# Reading a binding site on a Desulfobotulus STAS domain protein

A cysteine sits partway along a short helix, with a proline at the helix's start and loops on either side. This is the site that a 71-residue minibinder is modelled against, on a STAS domain-containing protein from Desulfobotulus.

Target sequence: MVTGIHMTPIEKGRFLLEPDTALDPSDPDRLITEILGELQKKNTRVIFYDLSRTPVIDTIYYEWLCLLAKSCSAAAITMTVIRMPPTAACSLASHMKSSPPFACALDTQSPPLNV

Starting binder: NKEFEKKKKLFVKLYPAEVQKKVEKVIDENPEAFEEFMGAIEELLKSPKKSPKAVKAIKRFQKILYEEALA

This is the structural model for those sequences.
């Protein structure tokens, strides 16, 4: 169980991550250890990170998303961000210097696209 | 104007390729709405207070984007 993130298996090797307001990304190493523990226990290959309830992404949250994506990649797990509100996309764009280390899709049915 | 185009380019890149042209078209046809939207988000990043003007700008641009590019 990970505080602030609901983790739901949706198909073989695929997990949905749904953050809520209790998520505190300021200490990311502990969160990532707990998340990866659950994902590897279930032989996960792909996660979908749902941003529908995250309307604004500040610097700490952006760094959290990047670190989570890189950590998943190191464990051979693909991270795709889904259902990004336009407000989140705009705020995320303010932090970006280059392409983020995660893919974006409209929902869990669309394959991730680069750029 | 240079900053506007940089922000537009980064914003569009955060959407899947299948909708990127539609998103870019919405911004090109509604540049004032997008500019006000960007300003509202910059306000929110600097302060937790939301002005009525910022709320209105967010609602206006999101409505256009959803109806014309993301629906």

Every structure and outcome here is computed, and nothing has been measured.

At the start, the binder's first helix brings Leu10, Phe11 and Leu14 against the target around Ala89, Cys90 and Ala93. Its third helix sets Phe37, Met38, Ile41 and Leu45 along a stretch from target Pro86 to Val56, and its fourth also meets Pro86. Each step edits the parent, meaning the best binder so far.

## 1. K7Q and L14Q

What happens to binding with K7Q and L14Q? Predicted binding falls sharply, and no reliable complex emerges. Binder Lys7 only grazes target Ser94, but Leu14 nestles among target Met84, Ala89, Leu92, Ala93 and Met96. Burying a polar amide in that greasy hollow is probably the larger cost.

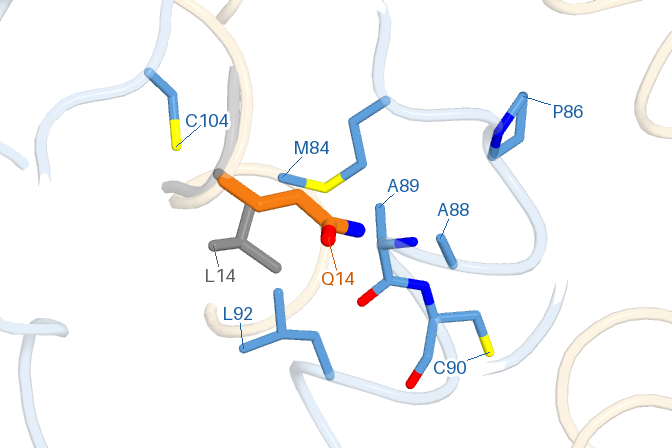
L14Q laid onto the parent's pose near target Met84, Ala89 and Leu92, with the old side chain gray, the new one orange and target residues blue. Only one of the repeated predictions is pictured each time, with dashes for its possible hydrogen bonds; the discussion ignores those that don't recur across predictions.

## 2. L14V and M38I

How do L14V and M38I alter recognition of the target? Modelled recognition gets much worse. Binder Val14 stays in the hollow but loses target Met96, while Ile38 still meets target Cys90. Binder Leu10 also leaves target Ala93, and new contacts with target Thr87 and Leu106 do not compensate. The hollow seems to need reach as well as hydrophobicity.

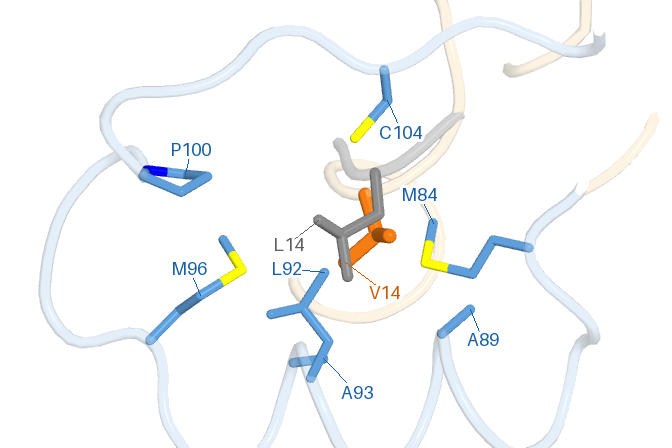
L14V among target Met84, Ala89, Leu92, Ala93 and Met96.

## 3. L10P, K13R and L45R

Does a variant with L10P, K13R and L45R bind more tightly than the parent? No, it is predicted to bind far less tightly, with no trustworthy placement. Proline can disrupt the first helix where Leu10 meets target Ala93 and Met96. Arginine brings charge where Leu45 rests against target Val56, Asp58 and Ser91. Either could be responsible, while binder Lys13 has no lasting contact to lose.

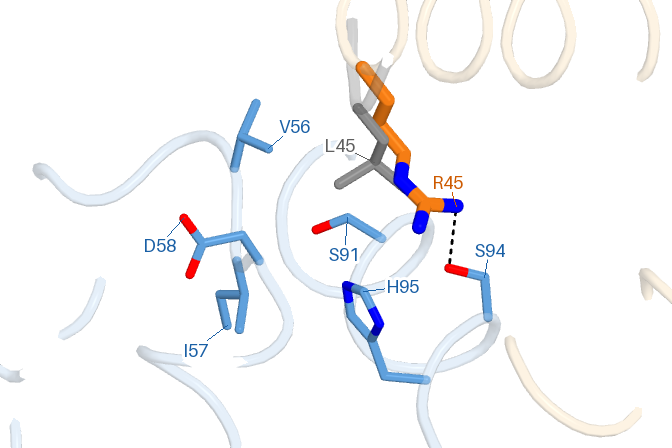
L45R near target Val56, Asp58 and Ser91.

## 4. F11M, F37R and I58S

What should we expect from F11M, F37R and I58S? Binding is expected to diminish greatly, and the model finds no dependable pose. The parent's Phe11 and Phe37 both cover target Pro86 and Cys90, while its Ile58 brushes target Thr87. Losing both rings and adding a charge plausibly spoils that cover, though no edit is isolated.

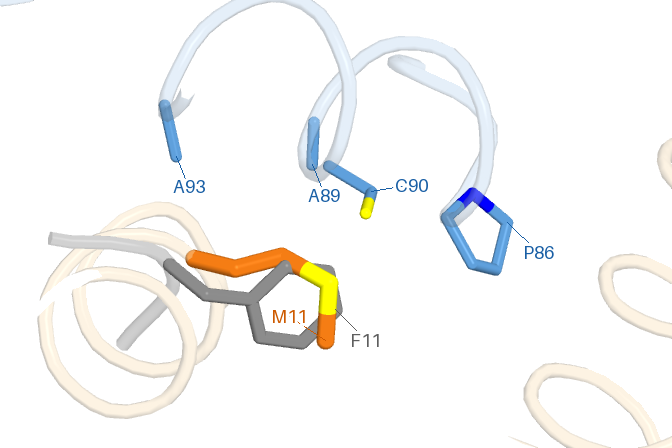
F11M beside target Pro86, Ala89, Cys90 and Ala93.

## 5. L44R and I58H

Suppose we introduce L44R and I58H: where does binding go? It drops steeply in the prediction. Yet binder Arg44 makes fuller contact with target Val56 than leucine does, as does His58 with target Thr87. The contacts do not explain the loss, though more polar side chains may suit these spots or the binder's own fold poorly.

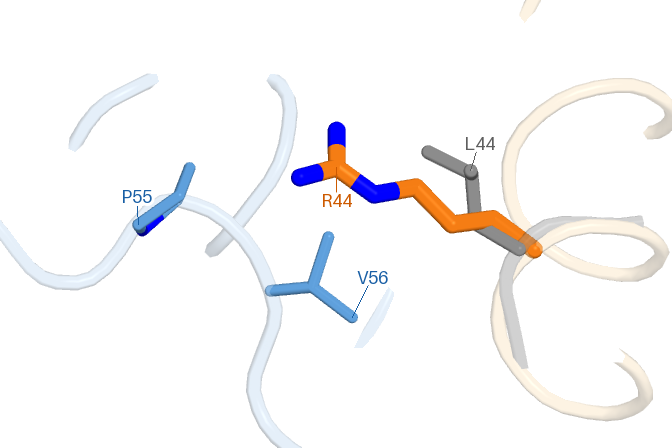
L44R next to target Pro55 and Val56.

## 6. I58N and Y66F

What do I58N and Y66F do to recognition? It worsens plainly in the model. Binder Asn58 skims target Thr87 much as isoleucine does, but Phe66 lacks the steady contact that Tyr66 makes with target Pro86. That lost contact may matter, as may the added polarity at position 58.

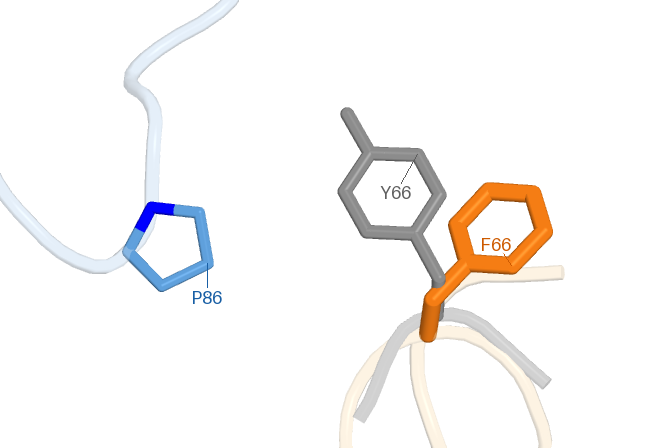
Y66F near target Pro86.

## 7. F11I, K13E and I41V

Is the grip tighter with F11I, K13E and I41V? Yes, it is predicted to be plainly tighter, and this variant becomes the parent. Binder Glu13 forms a hydrogen bond to target Ser99, where lysine had no steady partner; a carboxylate is a good acceptor for a serine hydroxyl. Val41 keeps target Thr87, Cys90 and Ser91 with less bulk, and Ile11 keeps Ala89 and Cys90 but releases Pro86.

Elsewhere, binder Lys7 reaches target Cys90 and Ala93, and binder Tyr15 hydrogen-bonds to the backbone of target Met84. The credit belongs to the edits as a group.

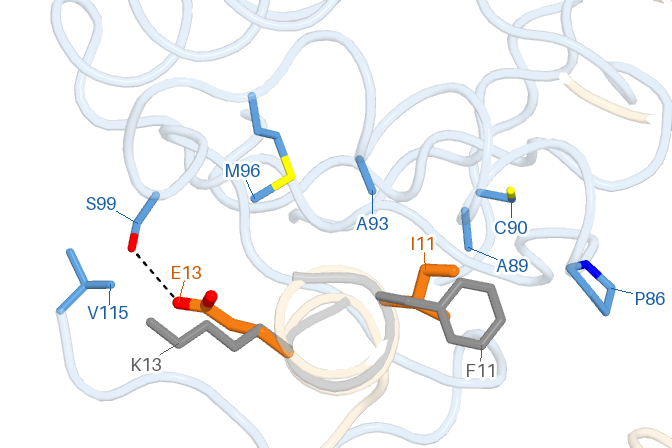
F11I and K13E with target Ala89, Cys90 and Ser99.

## 8. K6R and Q62L

What is the expected effect of K6R and Q62L? They should weaken binding greatly, as no convincing complex is predicted. Binder Lys6 has no regular partner, whereas Gln62 touches target Pro86 and hydrogen-bonds to the backbone of target Thr87. Leucine cannot make that bond, so Q62L is the likelier cause.

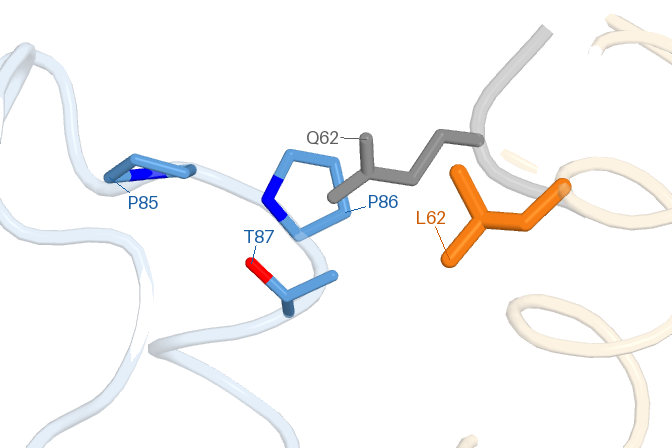
Q62L near target Pro85, Pro86 and Thr87.

## 9. I58D and Y66I

What becomes of binding after I58D and Y66I? Computed binding decreases sharply. Binder Ile66 still meets target Pro86, but Asp58 only grazes target Thr87, which Ile58 contacts fully in this parent. Binder Gln62 also loses its hydrogen bond. A short, charged side chain appears a poor neighbour for the threonine's methyl group.

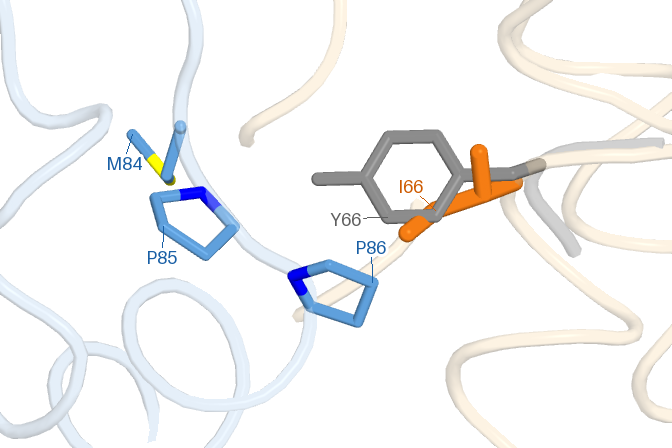
Y66I near target Met84, Pro85 and Pro86.

## 10. V19A and F37A

How does recognition respond to V19A and F37A? It is predicted to deteriorate badly, leaving no reliable pose. In the parent, Val19 meets target Leu106 and Phe37 spans target Pro86, Thr87 and Cys90. Alanine shortens both, and the missing ring probably leaves the larger gap.

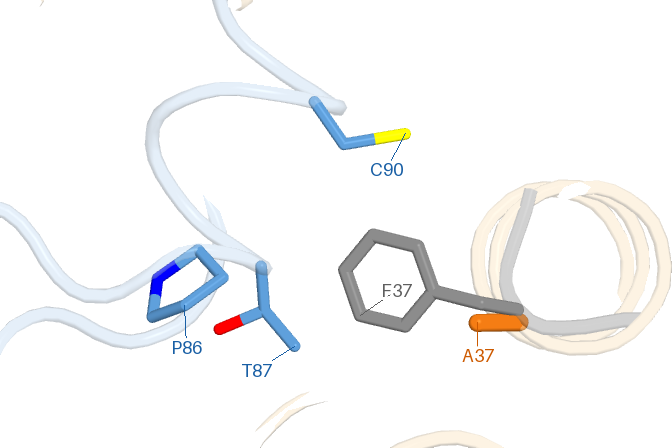
F37A laid onto the parent's pose beside target Pro86, Thr87 and Cys90.

## 11. L10F and I11F

Do L10F and I11F give a tighter binder than the parent? Yes, predicted binding is plainly tighter, and both edits carry forward into a new parent. Where binder Leu10 touches only target Ala93, Phe10 extends to Met96, Lys97 and Ser98 in the following loop. The restored Phe11 meets target Ala89 and Cys90, just as isoleucine does.

The broad ring at position 10 is therefore the likelier source of the gain. It comes even though binder Lys7 loses target Cys90 and a hydrogen bond to Ser94, and binder Tyr15 loses its bond to target Met84.

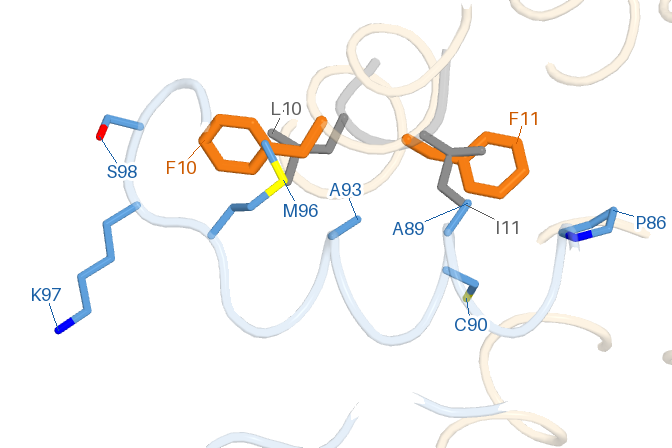
L10F and I11F against target Ala89, Cys90, Ala93, Met96, Lys97 and Ser98.

## 12. Y15M and E18Q

What effect should Y15M and E18Q have? They are expected to diminish binding greatly. Binder Tyr15 rests on target Ala89, while Met15 only brushes Pro86, Ala89 and Cys104. Binder Gln18 gains target Leu106, but Leu14 loses target Ala93 and Leu45 loses target Asp58. The rigid ring may help seat the binder in a way flexible methionine cannot.

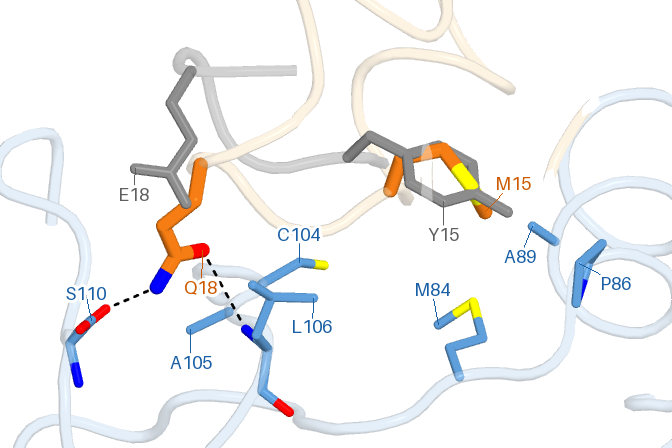
Y15M and E18Q near target Pro86, Ala89, Cys104 and Leu106.

## 13. K7L, E18Y and Q62L

What happens when we introduce K7L, E18Y and Q62L? Predicted binding decreases greatly, with no credible placement. In the parent, Lys7 touches target Ser94, Glu18 has no steady partner, and Gln62 meets target Pro86. Q62L again accompanies a loss, but this parent lacks the Gln62 hydrogen bond, so that bond cannot be the whole explanation.

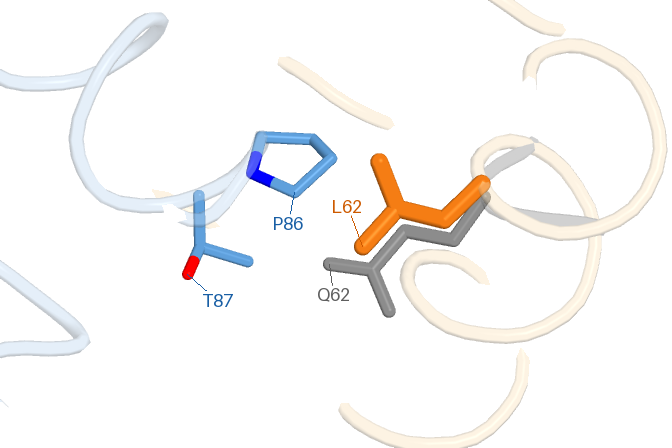
Q62L laid onto the parent's pose beside target Pro86 and Thr87.

## 14. F10K, V41I and K59L

How do F10K, V41I and K59L change recognition? In the model it becomes far worse, and no pose can be trusted. Lysine replaces the ring that spans target Ala93 to Ser98, placing positive charge near target Lys97. That seems the main suspect, since isoleucine at binder position 41 fits the starting complex and binder Lys59 has no steady target contact.

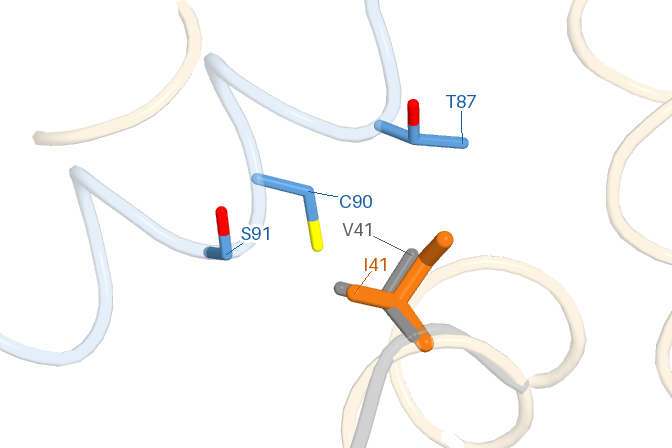
V41I laid onto the parent's pose near target Thr87, Cys90 and Ser91.

## 15. F10L and E13R

Does the F10L and E13R variant hold the target more tightly? No, far less tightly by prediction. Binder Leu10 keeps target Ala93 and Met96 but falls short of Lys97 and Ser98. Arg13 only skims target Ser98 and Ser99, without glutamate's hydrogen bond. Both edits loosen contact with the same loop, which suggests that it matters.

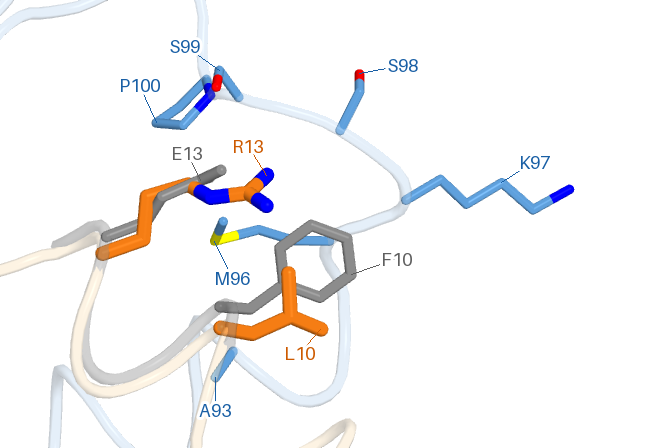
F10L and E13R along target Ala93 and the loop from Met96 to Pro100.

## 16. N30H and E42K

What do we expect of N30H and E42K? They should have about no effect on predicted binding, and the parent stays. Neither binder position, 30 in a loop or 42 in the third helix, holds a steady target contact before or after. That presumably explains why even a charge reversal is tolerated.

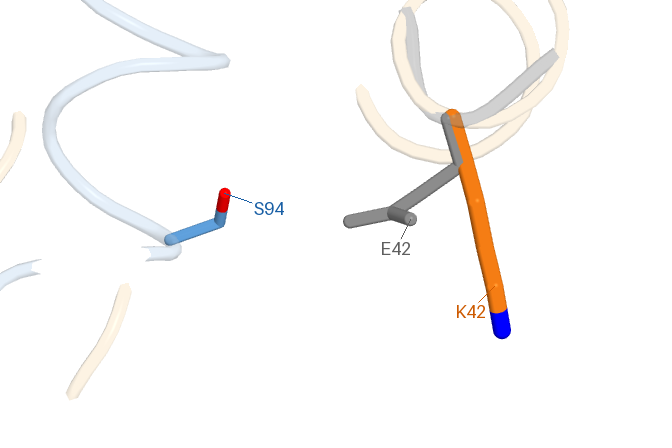
E42K with target Ser94.

## 17. F11G and A17S

Where does binding go with F11G and A17S? It falls steeply in the model. Binder Gly11 loses target Cys90 and only grazes Ala89 and Ala93, while position 17 stays out of steady contact. Binder Phe10 shifts to target Pro86 and a backbone hydrogen bond with Cys90, abandoning Ala93, Met96 and Lys97. Binder Gln62 regains its bond to target Thr87, without rescuing the result. Glycine probably leaves a cavity and loosens the helix.

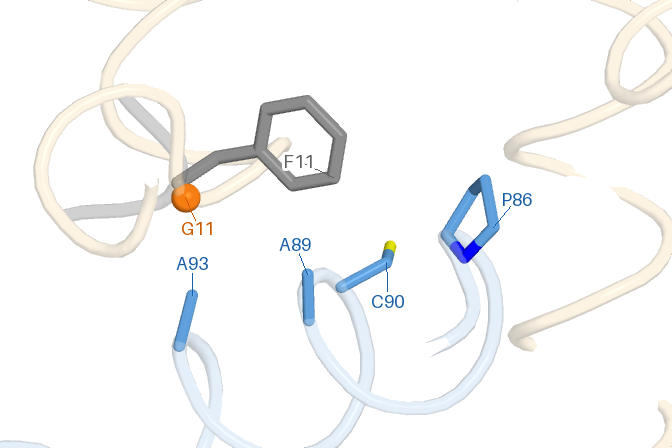
F11G near target Pro86, Ala89, Cys90 and Ala93.

## 18. V41H and L45N

How is recognition altered by V41H and L45N? It is predicted to worsen greatly. Binder His41 reaches target Val56 and hydrogen-bonds to Ser91 and the Thr87 backbone, and binder Lys7 bonds to target Ser94. However, Asn45 keeps only target Val56, binder Leu44 loses that residue, and binder Ile58 loses target Thr87. The new bonds apparently cannot repay the lost nonpolar contact.

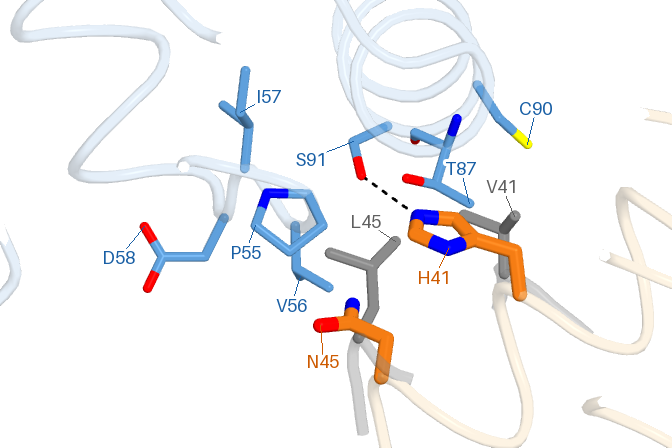
V41H and L45N among target Val56, Asp58, Thr87, Cys90 and Ser91.

## What this target wants

The best design comes from step 11 and differs from the start by L10F, K13E and I41V. Its predicted binding is far better than the starting binder's, and its interface is modelled with confidence.

Final binder: NKEFEKKKKFFVELYPAEVQKKVEKVIDENPEAFEEFMGAVEELLKSPKKSPKAVKAIKRFQKILYEEALA

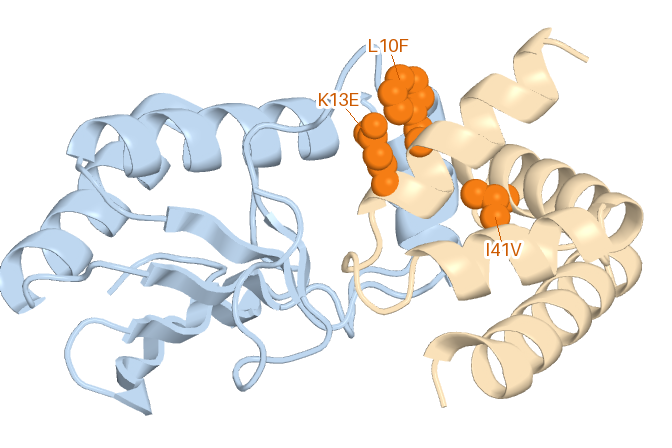
The final complex, with the target pale blue, the binder pale orange and the side chains that differ from the start as orange spheres.

The predictions favor a largely nonpolar cover over the target helix around Cys90. On the binder's first helix, that means leucine at 14 for the hollow between target Met84 and Met96, and a bulky hydrophobic residue at 11. Phenylalanine at 10 and glutamate at 13 extend the contact to the target's Met96 to Ser99 loop.

From the binder's third helix, they favor Phe37 over target Pro86 and Cys90, a compact valine at 41, and leucines at 44 and 45 toward target Val56. Binder Tyr15, Ile58 and Gln62 are worth keeping, while positions 30 and 42 appear tolerant.

These edits all came in groups, so each preference is an inference. Still, the predictions argue against shrinking the central hydrophobic side chains, making them polar or charged, putting proline or glycine in the first helix, or trading close nonpolar contact for extra hydrogen bonds.